Engineer: The target is a Type VII secretion protein from Streptococcus, possibly one domain of it: MKIITVGIKWREQIYDLKLPTQVSFKRVKELICESFSMMNQELPSHFDLQVTNKSIVFYDDDQIADFPLGNGDQLEIVGRKK

The starting antibody Fv, with heavy (HC) and light (LC) chains each numbered sequentially, is: VH: EVKLEESGGGLVQPGGSMKLSCAASGFNLGIGSVDWVRQSPEKGLEWVAEIFSFFGDTAIHYAESVKGRFTVSRDDSKSSVYLQMNSLRAEDTGIYYCSGLILQYWGQGTLVTVSA VL: QVVLTQSPGIMSASPGEKVTITCSASSSIKLLYWFQQKPGTSPKLWIYSTSNLASGVPARFRGSGSGTSYSLTISRMEAEDAATYYCQQNDDDPKTFGGGTKLEIK

Backbone model:
Amino acid sequence: MKIITVGIKWREQIYDLKLPTQVSFKRVKELICESFSMMNQELPSHFDLQVTNKSIVFYDDDQIADFPLGNGDQLEIVGRKK
Amino acid sequence: EVKLEESGGGLVQPGGSMKLSCAASGFNLGIGSVDWVRQSPEKGLEWVAEIFSFFGDTAIHYAESVKGRFTVSRDDSKSSVYLQMNSLRAEDTGIYYCSGLILQYWGQGTLVTVSA
Amino acid sequence: QVVLTQSPGIMSASPGEKVTITCSASSSIKLLYWFQQKPGTSPKLWIYSTSNLASGVPARFRGSGSGTSYSLTISRMEAEDAATYYCQQNDDDPKTFGGGTKLEIK
């Protein structure tokens, strides 16, 4: 299992999390939700992830390993209504 | 709230064995990492092992100084992580901490003394 | 394995002084953490990912650096800041700690 450590930005705070890379974006969202629940941080019911300084769109079936992400990269949680 | 509590430390002779427990509450052991870290006056803080878990999959890593002698395991029904320590040496003496979410949460530690 | 060398090993500072503690890595890393520990207590995460202050850490603390050179700075020393500080890399296995810097109040 290949694992990277990334910063997850929510509002004005960054939280470090470990992510496996050979998983879908849908599974990564589940990990983020569970991790933030453990830290008592409330997230939007629906959200996207954006790589800092890049325009990247993730679909639920996208594999994280197909993107150029590594240790120290930053992702931002962006809420959506739909 | 996340709470981690180590137990199982004590006095043991060189060559002996000991099993440490890390009881976790407010922490989903099926997701993320738990680390064992030890501390001694001689070596300071020393990372020992990590178990990273992701929905049934796990990755376990050990410091070279303990590889082959120590084993990490997890029991989800007891919300606990264990450190089985075999072939103990005097240099394994120290306070053993379990820590979670990339060393963000720490227990109070349990003392292990390896002495004749 | 990445070796972290902290400097100085021990130092003293008067209240109000600027304090800088350094951590040098034997190879380039991206993820450096700092921990504070007082006698009889567990280590506390103090600064994560080089520059982010952990919850409850006073704003007088700052983390900085990149590559192989990192520092923890206190803009104005307070008596409560007397502690041992450890750097730690979480970038490459095995994870390693620095030897610690004991900071004392004069």

Analyst: Every structure and effect on binding here is a computational prediction, not a measurement.

Engineer: The first candidate is HC S33R/F52I/A59K. F52 packs against target M1, I3, K18 and P20, while S33 grazes K18 and A59 grazes M1 and I3. What's the likely effect?

Analyst: Likely a large loss in predicted binding. No reliable pose emerges, so the new contacts are unknown. Losing an aromatic ring and adding positive charges near target K18 could both hurt.

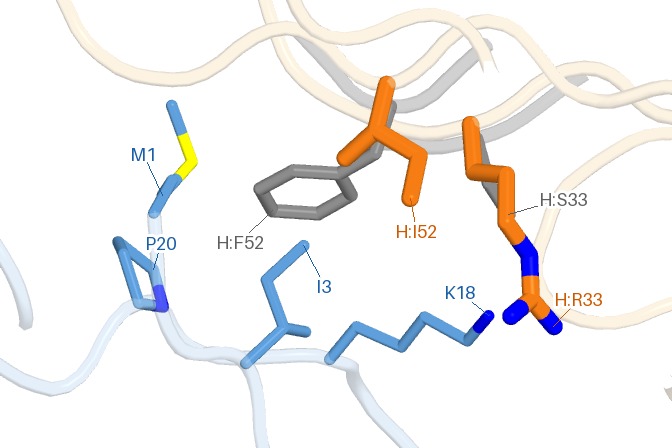
HC F52I and S33R laid onto the earlier pose near target M1, I3, K18 and P20, with old side chains gray, new ones orange and target residues blue. Throughout, dashed lines are the polar contacts of just the one model drawn; the discussion ignores those that don't recur across predictions.

Engineer: HC D57 rests against target M1. Is complex formation favoured or disfavoured by D57G?

Analyst: Disfavoured, by prediction. Glycine makes no steady contact, and HC F52 also loses target M1. The aspartate may help hold this loop in shape.

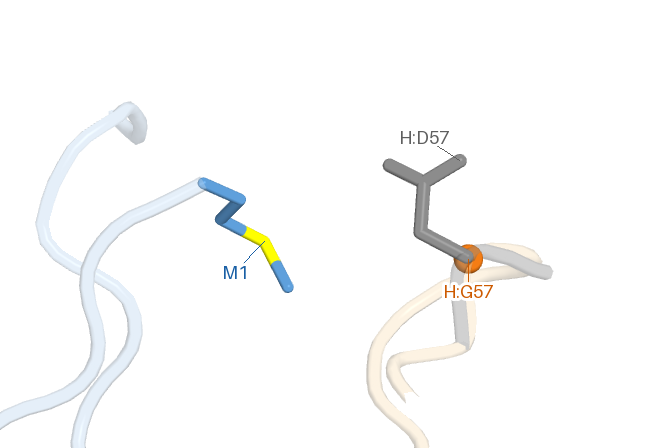
HC D57G beside target M1.

Engineer: HC I102 lies against target D16, L17 and K18. Rank I102V against the running best: which is predicted to bind more strongly?

Analyst: The variant appears stronger in the prediction and becomes the running best. Valine keeps only target L17, so the gain isn't from added contact. A smaller side chain may sit more comfortably against this strand.

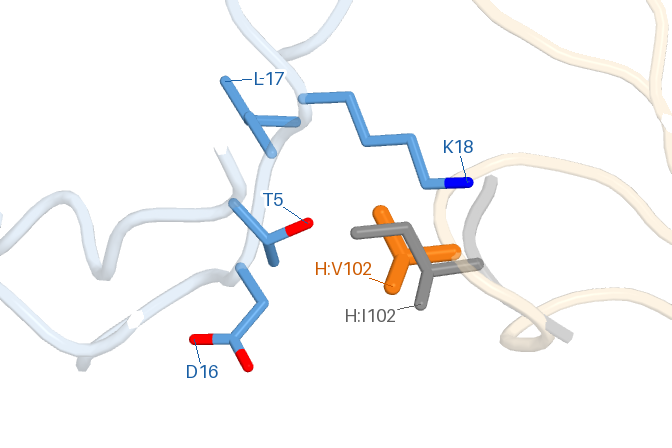
HC I102V with target D16, L17 and K18.

Engineer: Next is HC G26P/N28K with LC Y33D. G26 skims target M38, N28 hydrogen-bonds to target E34, and Y33 to target D16. Might this variant be expected to bind more poorly?

Analyst: Yes, much poorer binding is expected. HC K28 forms a salt bridge with target E34 and P26 still skims M38, but LC D33 puts a negative charge beside target D16. That repulsion is a plausible cause, though it isn't tested alone.

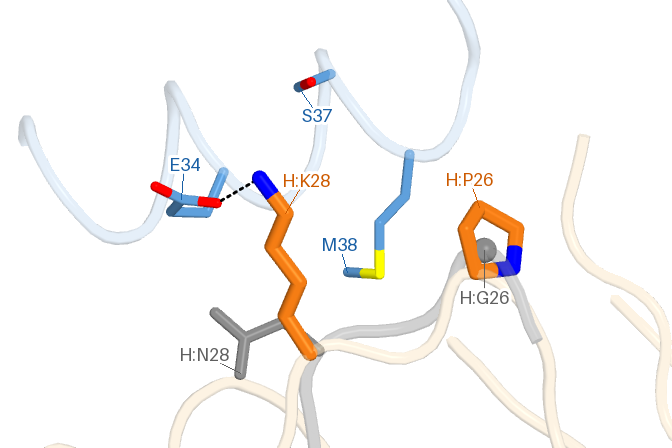
HC N28K and G26P near target E34, S37 and M38.

Engineer: What's the likely effect of HC S33L, where serine only brushes target K18?

Analyst: Likely a loss in predicted binding. Leucine packs against target K18, but HC L101 loses target M38. Together with the earlier arginine candidate, this suggests there is little room here for bulk.

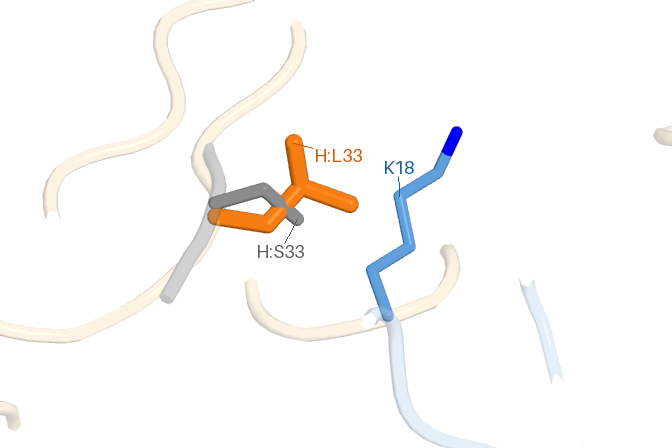
HC S33L beside target K18.

Engineer: LC Y48, in the framework, hydrogen-bonds to the backbone of target I14 and packs against I14 and D16. Does Y48K favour or disfavour the complex?

Analyst: It is predicted to favour it, and is carried forward. Lysine keeps the backbone bond, and HC V102 gains target D16, while LC S49 loses its bond to D16. A flexible, positive side chain may suit this acidic neighbourhood, though no salt bridge appears.

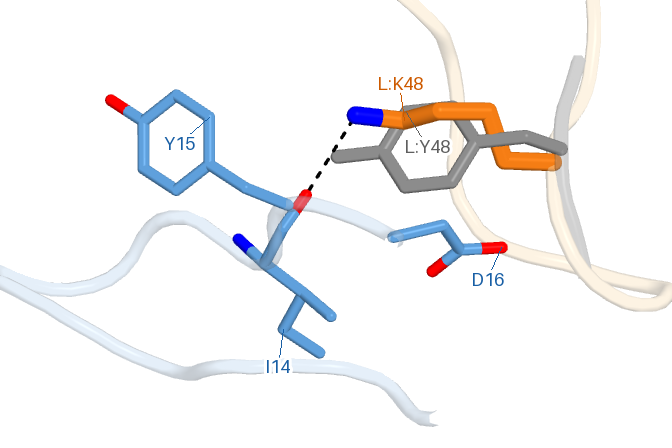
LC Y48K with target I14, Y15 and D16.

Engineer: Take HC F55Y/L101I with LC S49R. F55 touches target R27 and E30, L101 touches M38 and M39, and S49 grazes D16. How does it rank against the running best?

Analyst: They look equivalent, so the running best stays. HC Y55 hydrogen-bonds to target E30, and LC R49 forms a salt bridge with D16. However, HC I101 misses target M38, and LC L31 loses T5 and N71. Gains and losses may cancel.

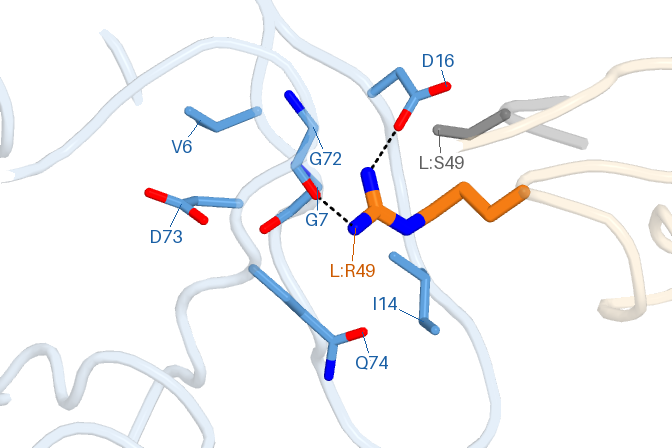
LC S49R near target G7, I14, D16 and G72.

Engineer: In HC E50P/F54I/L101N, E50 has a salt bridge to target K18, F54 covers P20, V23, R27 and L31, and L101 meets M38 and M39. Is poorer binding expected?

Analyst: Yes, far poorer, with no dependable pose predicted. The mutations remove a charge partner, an aromatic ring and a hydrophobic contact at once, and any of these could matter.

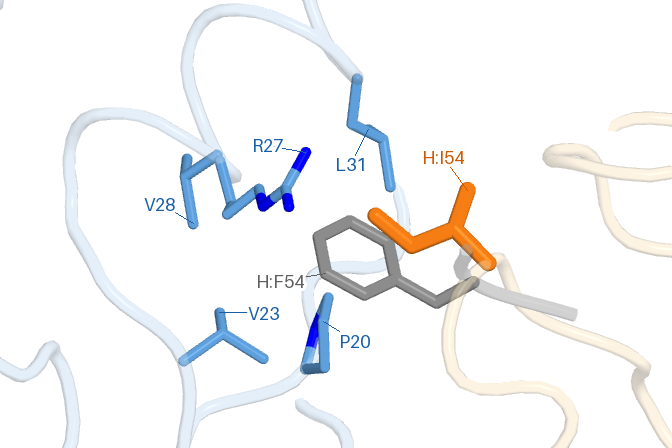
HC F54I laid onto the earlier pose near target P20, V23, R27 and L31.

Engineer: Now HC I31V/Q104L with LC D93Y. I31 packs against target L31 and E34, Q104 grazes M39, and D93 has no steady contact. What's the likely effect?

Analyst: Likely a gain, and all three are carried forward. HC V31 keeps its partners, HC L104 packs against target M39, and LC Y93 brushes K18. HC F55 also reaches target L31. Leucine should suit methionine better than glutamine does, but the credit can't be assigned.

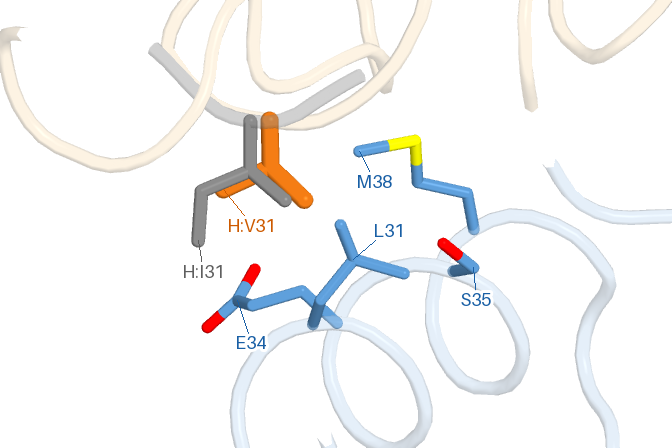
HC I31V with target L31, E34, S35 and M38.

Engineer: Consider HC L101I with LC Y33H/D91Y. L101 touches target M38 and M39, Y33 packs against and hydrogen-bonds to D16, and D91's backbone bonds to N71. Is complex formation favoured?

Analyst: It is predicted to be, making this the running best. HC I101 keeps both methionines, LC H33 keeps the bond to target D16, and LC Y91 lies against N71 and G72. HC L104 also gains target Y15, and HC H61 gains I3. Broader packing may explain the gain, which belongs to the set.

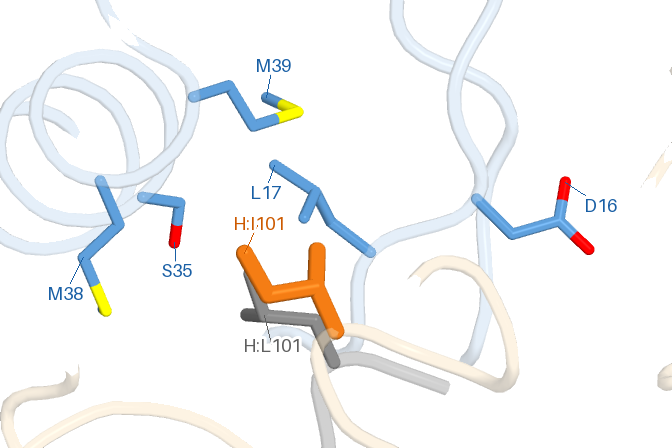
HC L101I near target S35, M38 and M39.

Engineer: Rank HC L104F with LC N90K/Y93L against the running best. L104 sits against target Y15 and M39, N90 hydrogen-bonds to D16, and Y93 now hydrogen-bonds to K18.

Analyst: The running best is predicted to bind far more strongly. LC K90 forms a salt bridge with target D16, but HC F104 loses M39 and LC L93 has no steady partner. The new charge pair apparently can't offset the disruption.

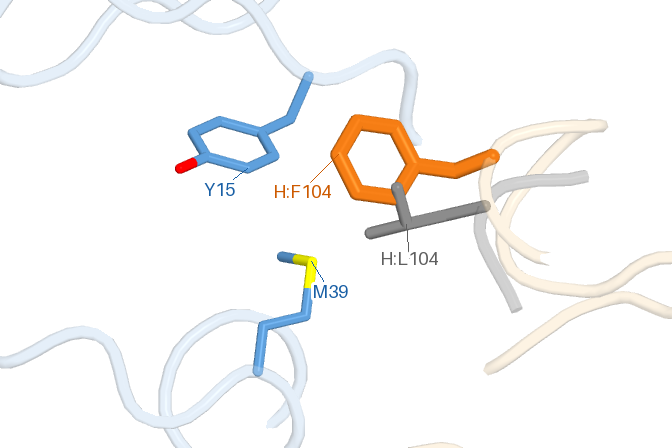
HC L104F with target Y15 and M39.

Engineer: Might HC F52N with LC K48M/S49A be expected to bind more poorly? F52 spans target M1, I3, K18, P20 and L31. K48 hydrogen-bonds to Q13 and the I14 backbone, and S49 touches I14.

Analyst: Yes, much poorer binding is expected, and the pose is too uncertain to read. Asparagine is a poor match for a largely hydrophobic patch, and methionine can't make lysine's hydrogen bonds, so either could contribute.

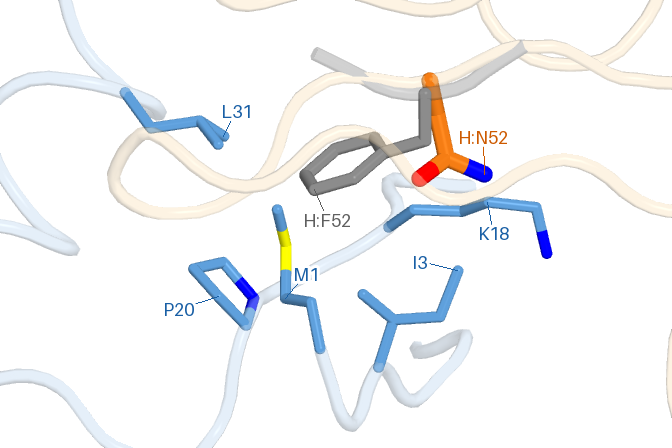
HC F52N laid onto the earlier pose near target M1, I3, K18, P20 and L31.

Engineer: HC V31 contacts target L31 and E34. What's the likely effect of reverting it with V31I?

Analyst: Likely no real change, so valine stays. Isoleucine touches the same residues, though HC F55 loses target E30. This hints that the earlier gain owed more to HC Q104L, LC D93Y or both.

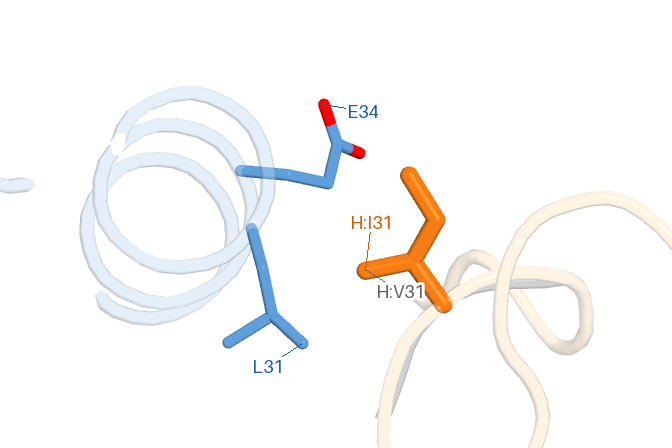
HC V31I with target L31 and E34.

Engineer: LC S55 just brushes target Q13. Does S55G favour or disfavour the complex?

Analyst: Neither; formation looks unaffected, and serine stays. Glycine brushes target Q13 too, and although HC H61 loses target I3, this edge position seems to matter little.

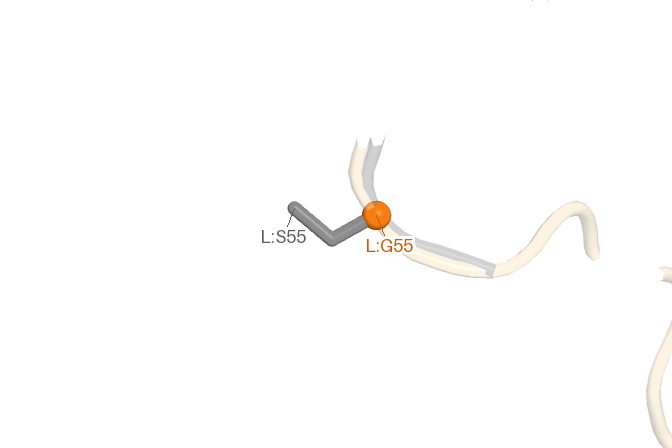
LC S55G, with no target residue close enough to draw.

Engineer: How does HC E50Y with LC L31N/L53N rank? E50 pairs with target K18, LC L31 packs against T5 and G72, and L53's backbone bonds to Q13.

Analyst: The running best is predicted to be stronger. HC Y50 touches target K18 without the salt bridge, LC N31 only grazes G72 and Q74, and LC N53 keeps the backbone bond. The lost charge pair and thinner packing are both plausible causes.

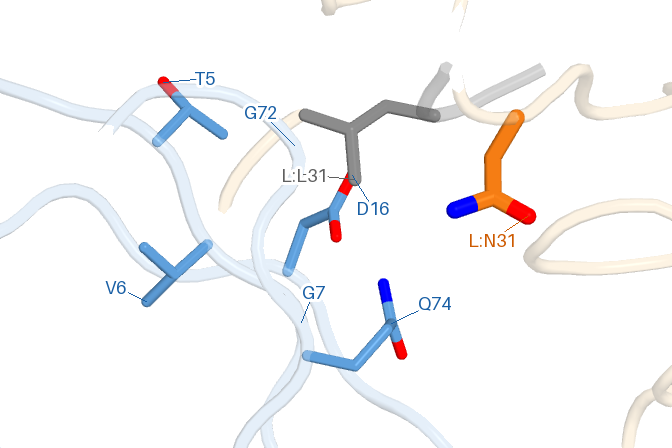
LC L31N near target T5, G72 and Q74.

Engineer: HC V102 rests against target D16 and L17. Might the V102L variant be expected to bind more poorly?

Analyst: Yes, poorer binding is expected. Leucine also reaches target K18, as isoleucine did. Both larger residues fare worse than valine, which suggests a tight space where extra contact brings crowding.

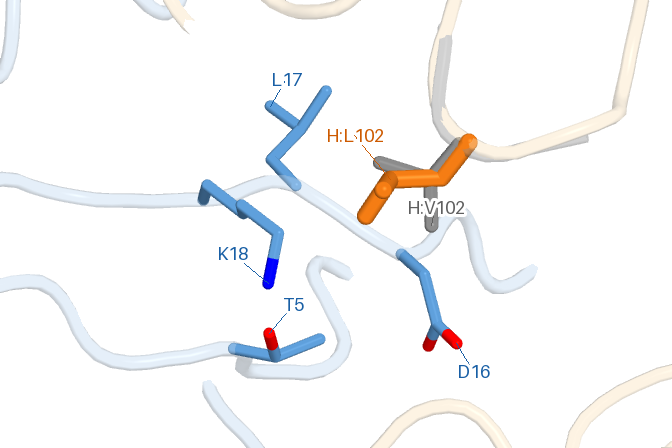
HC V102L with target D16, L17 and K18.

Engineer: What's the likely effect of LC H33R/N52M/N90H? H33 and N90 hydrogen-bond to target D16. N52 bonds to the backbone of E12 and I14 and packs against Q13 and I14.

Analyst: Likely a loss. LC R33 forms a salt bridge with target D16, but H90 shifts to T5, and M52 keeps the packing without the backbone bonds. Those lost hydrogen bonds may outweigh the charge pair.

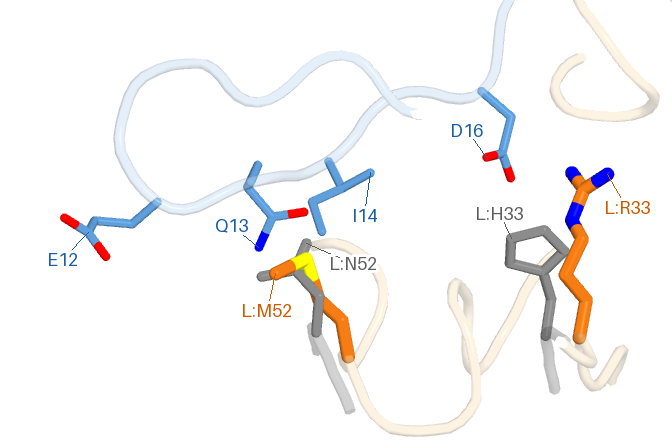
LC N52M and H33R with target E12, Q13, I14 and D16.

Engineer: Is the complex favoured by HC F52Y/F54D with LC L31T? F52 covers target M1, I3, K18, P20 and L31, and F54 covers M1, P20, V23, R27 and L31. LC L31 meets target T5 and G72.

Analyst: It is predicted to be disfavoured. HC Y52 bonds to the backbone of target K18 but loses P20 and L31. HC D54 loses target V23 and R27, and LC T31 merely grazes Q74. Trading hydrophobic packing for polar groups probably costs more than it returns.

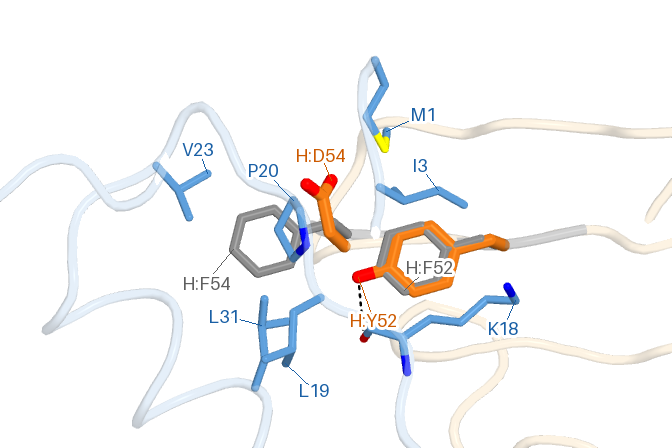
HC F52Y and F54D near target M1, K18, P20, V23 and L31.

Engineer: Which design is best overall?

Analyst: The one carrying HC I31V/L101I/I102V/Q104L and LC Y33H/Y48K/D91Y/D93Y. It has a confidently modelled interface and is predicted to bind far better than the start: VH: EVKLEESGGGLVQPGGSMKLSCAASGFNLGVGSVDWVRQSPEKGLEWVAEIFSFFGDTAIHYAESVKGRFTVSRDDSKSSVYLQMNSLRAEDTGIYYCSGIVLLYWGQGTLVTVSA VL: QVVLTQSPGIMSASPGEKVTITCSASSSIKLLHWFQQKPGTSPKLWIKSTSNLASGVPARFRGSGSGTSYSLTISRMEAEDAATYYCQQNYDYPKTFGGGTKLEIK

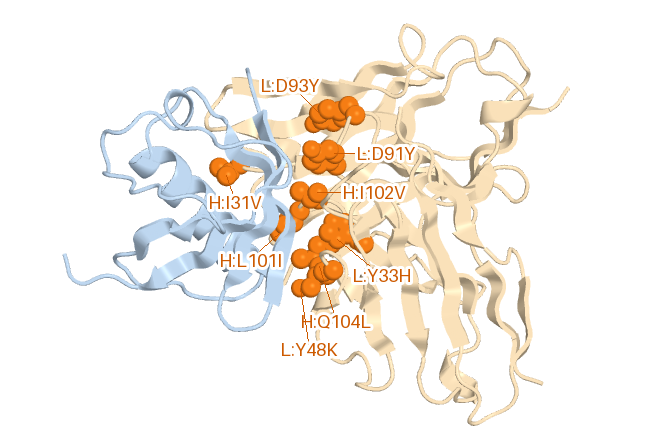
The final complex, with the target pale blue, the binder pale orange and side chains that differ from the start as orange spheres.

Engineer: What does this target want from a binder?

Analyst: The predictions favour phenylalanines at HC 52 and 54 over target M1, I3, P20, V23 and L31, and aliphatic residues at HC 101 and 104 against target M38 and M39. They favour an acid at HC 50 for target K18, and hydrogen-bonding groups at LC 33 and 90 for target D16 and at LC 48 and 52 for the E12 to I14 stretch. Leucine at LC 31 and tyrosines at LC 91 and 93 complete the best design. Many of these preferences come from grouped mutations and remain tentative.

Single mutations give the clearest support to valine at HC 102, lysine at LC 48, serine at HC 33 and aspartate at HC 57. The predictions argue against bulk at HC 33 or 102, an acid facing target D16, and giving up packing or hydrogen bonds for a salt bridge, since no candidate with a new bridge to D16 comes out ahead.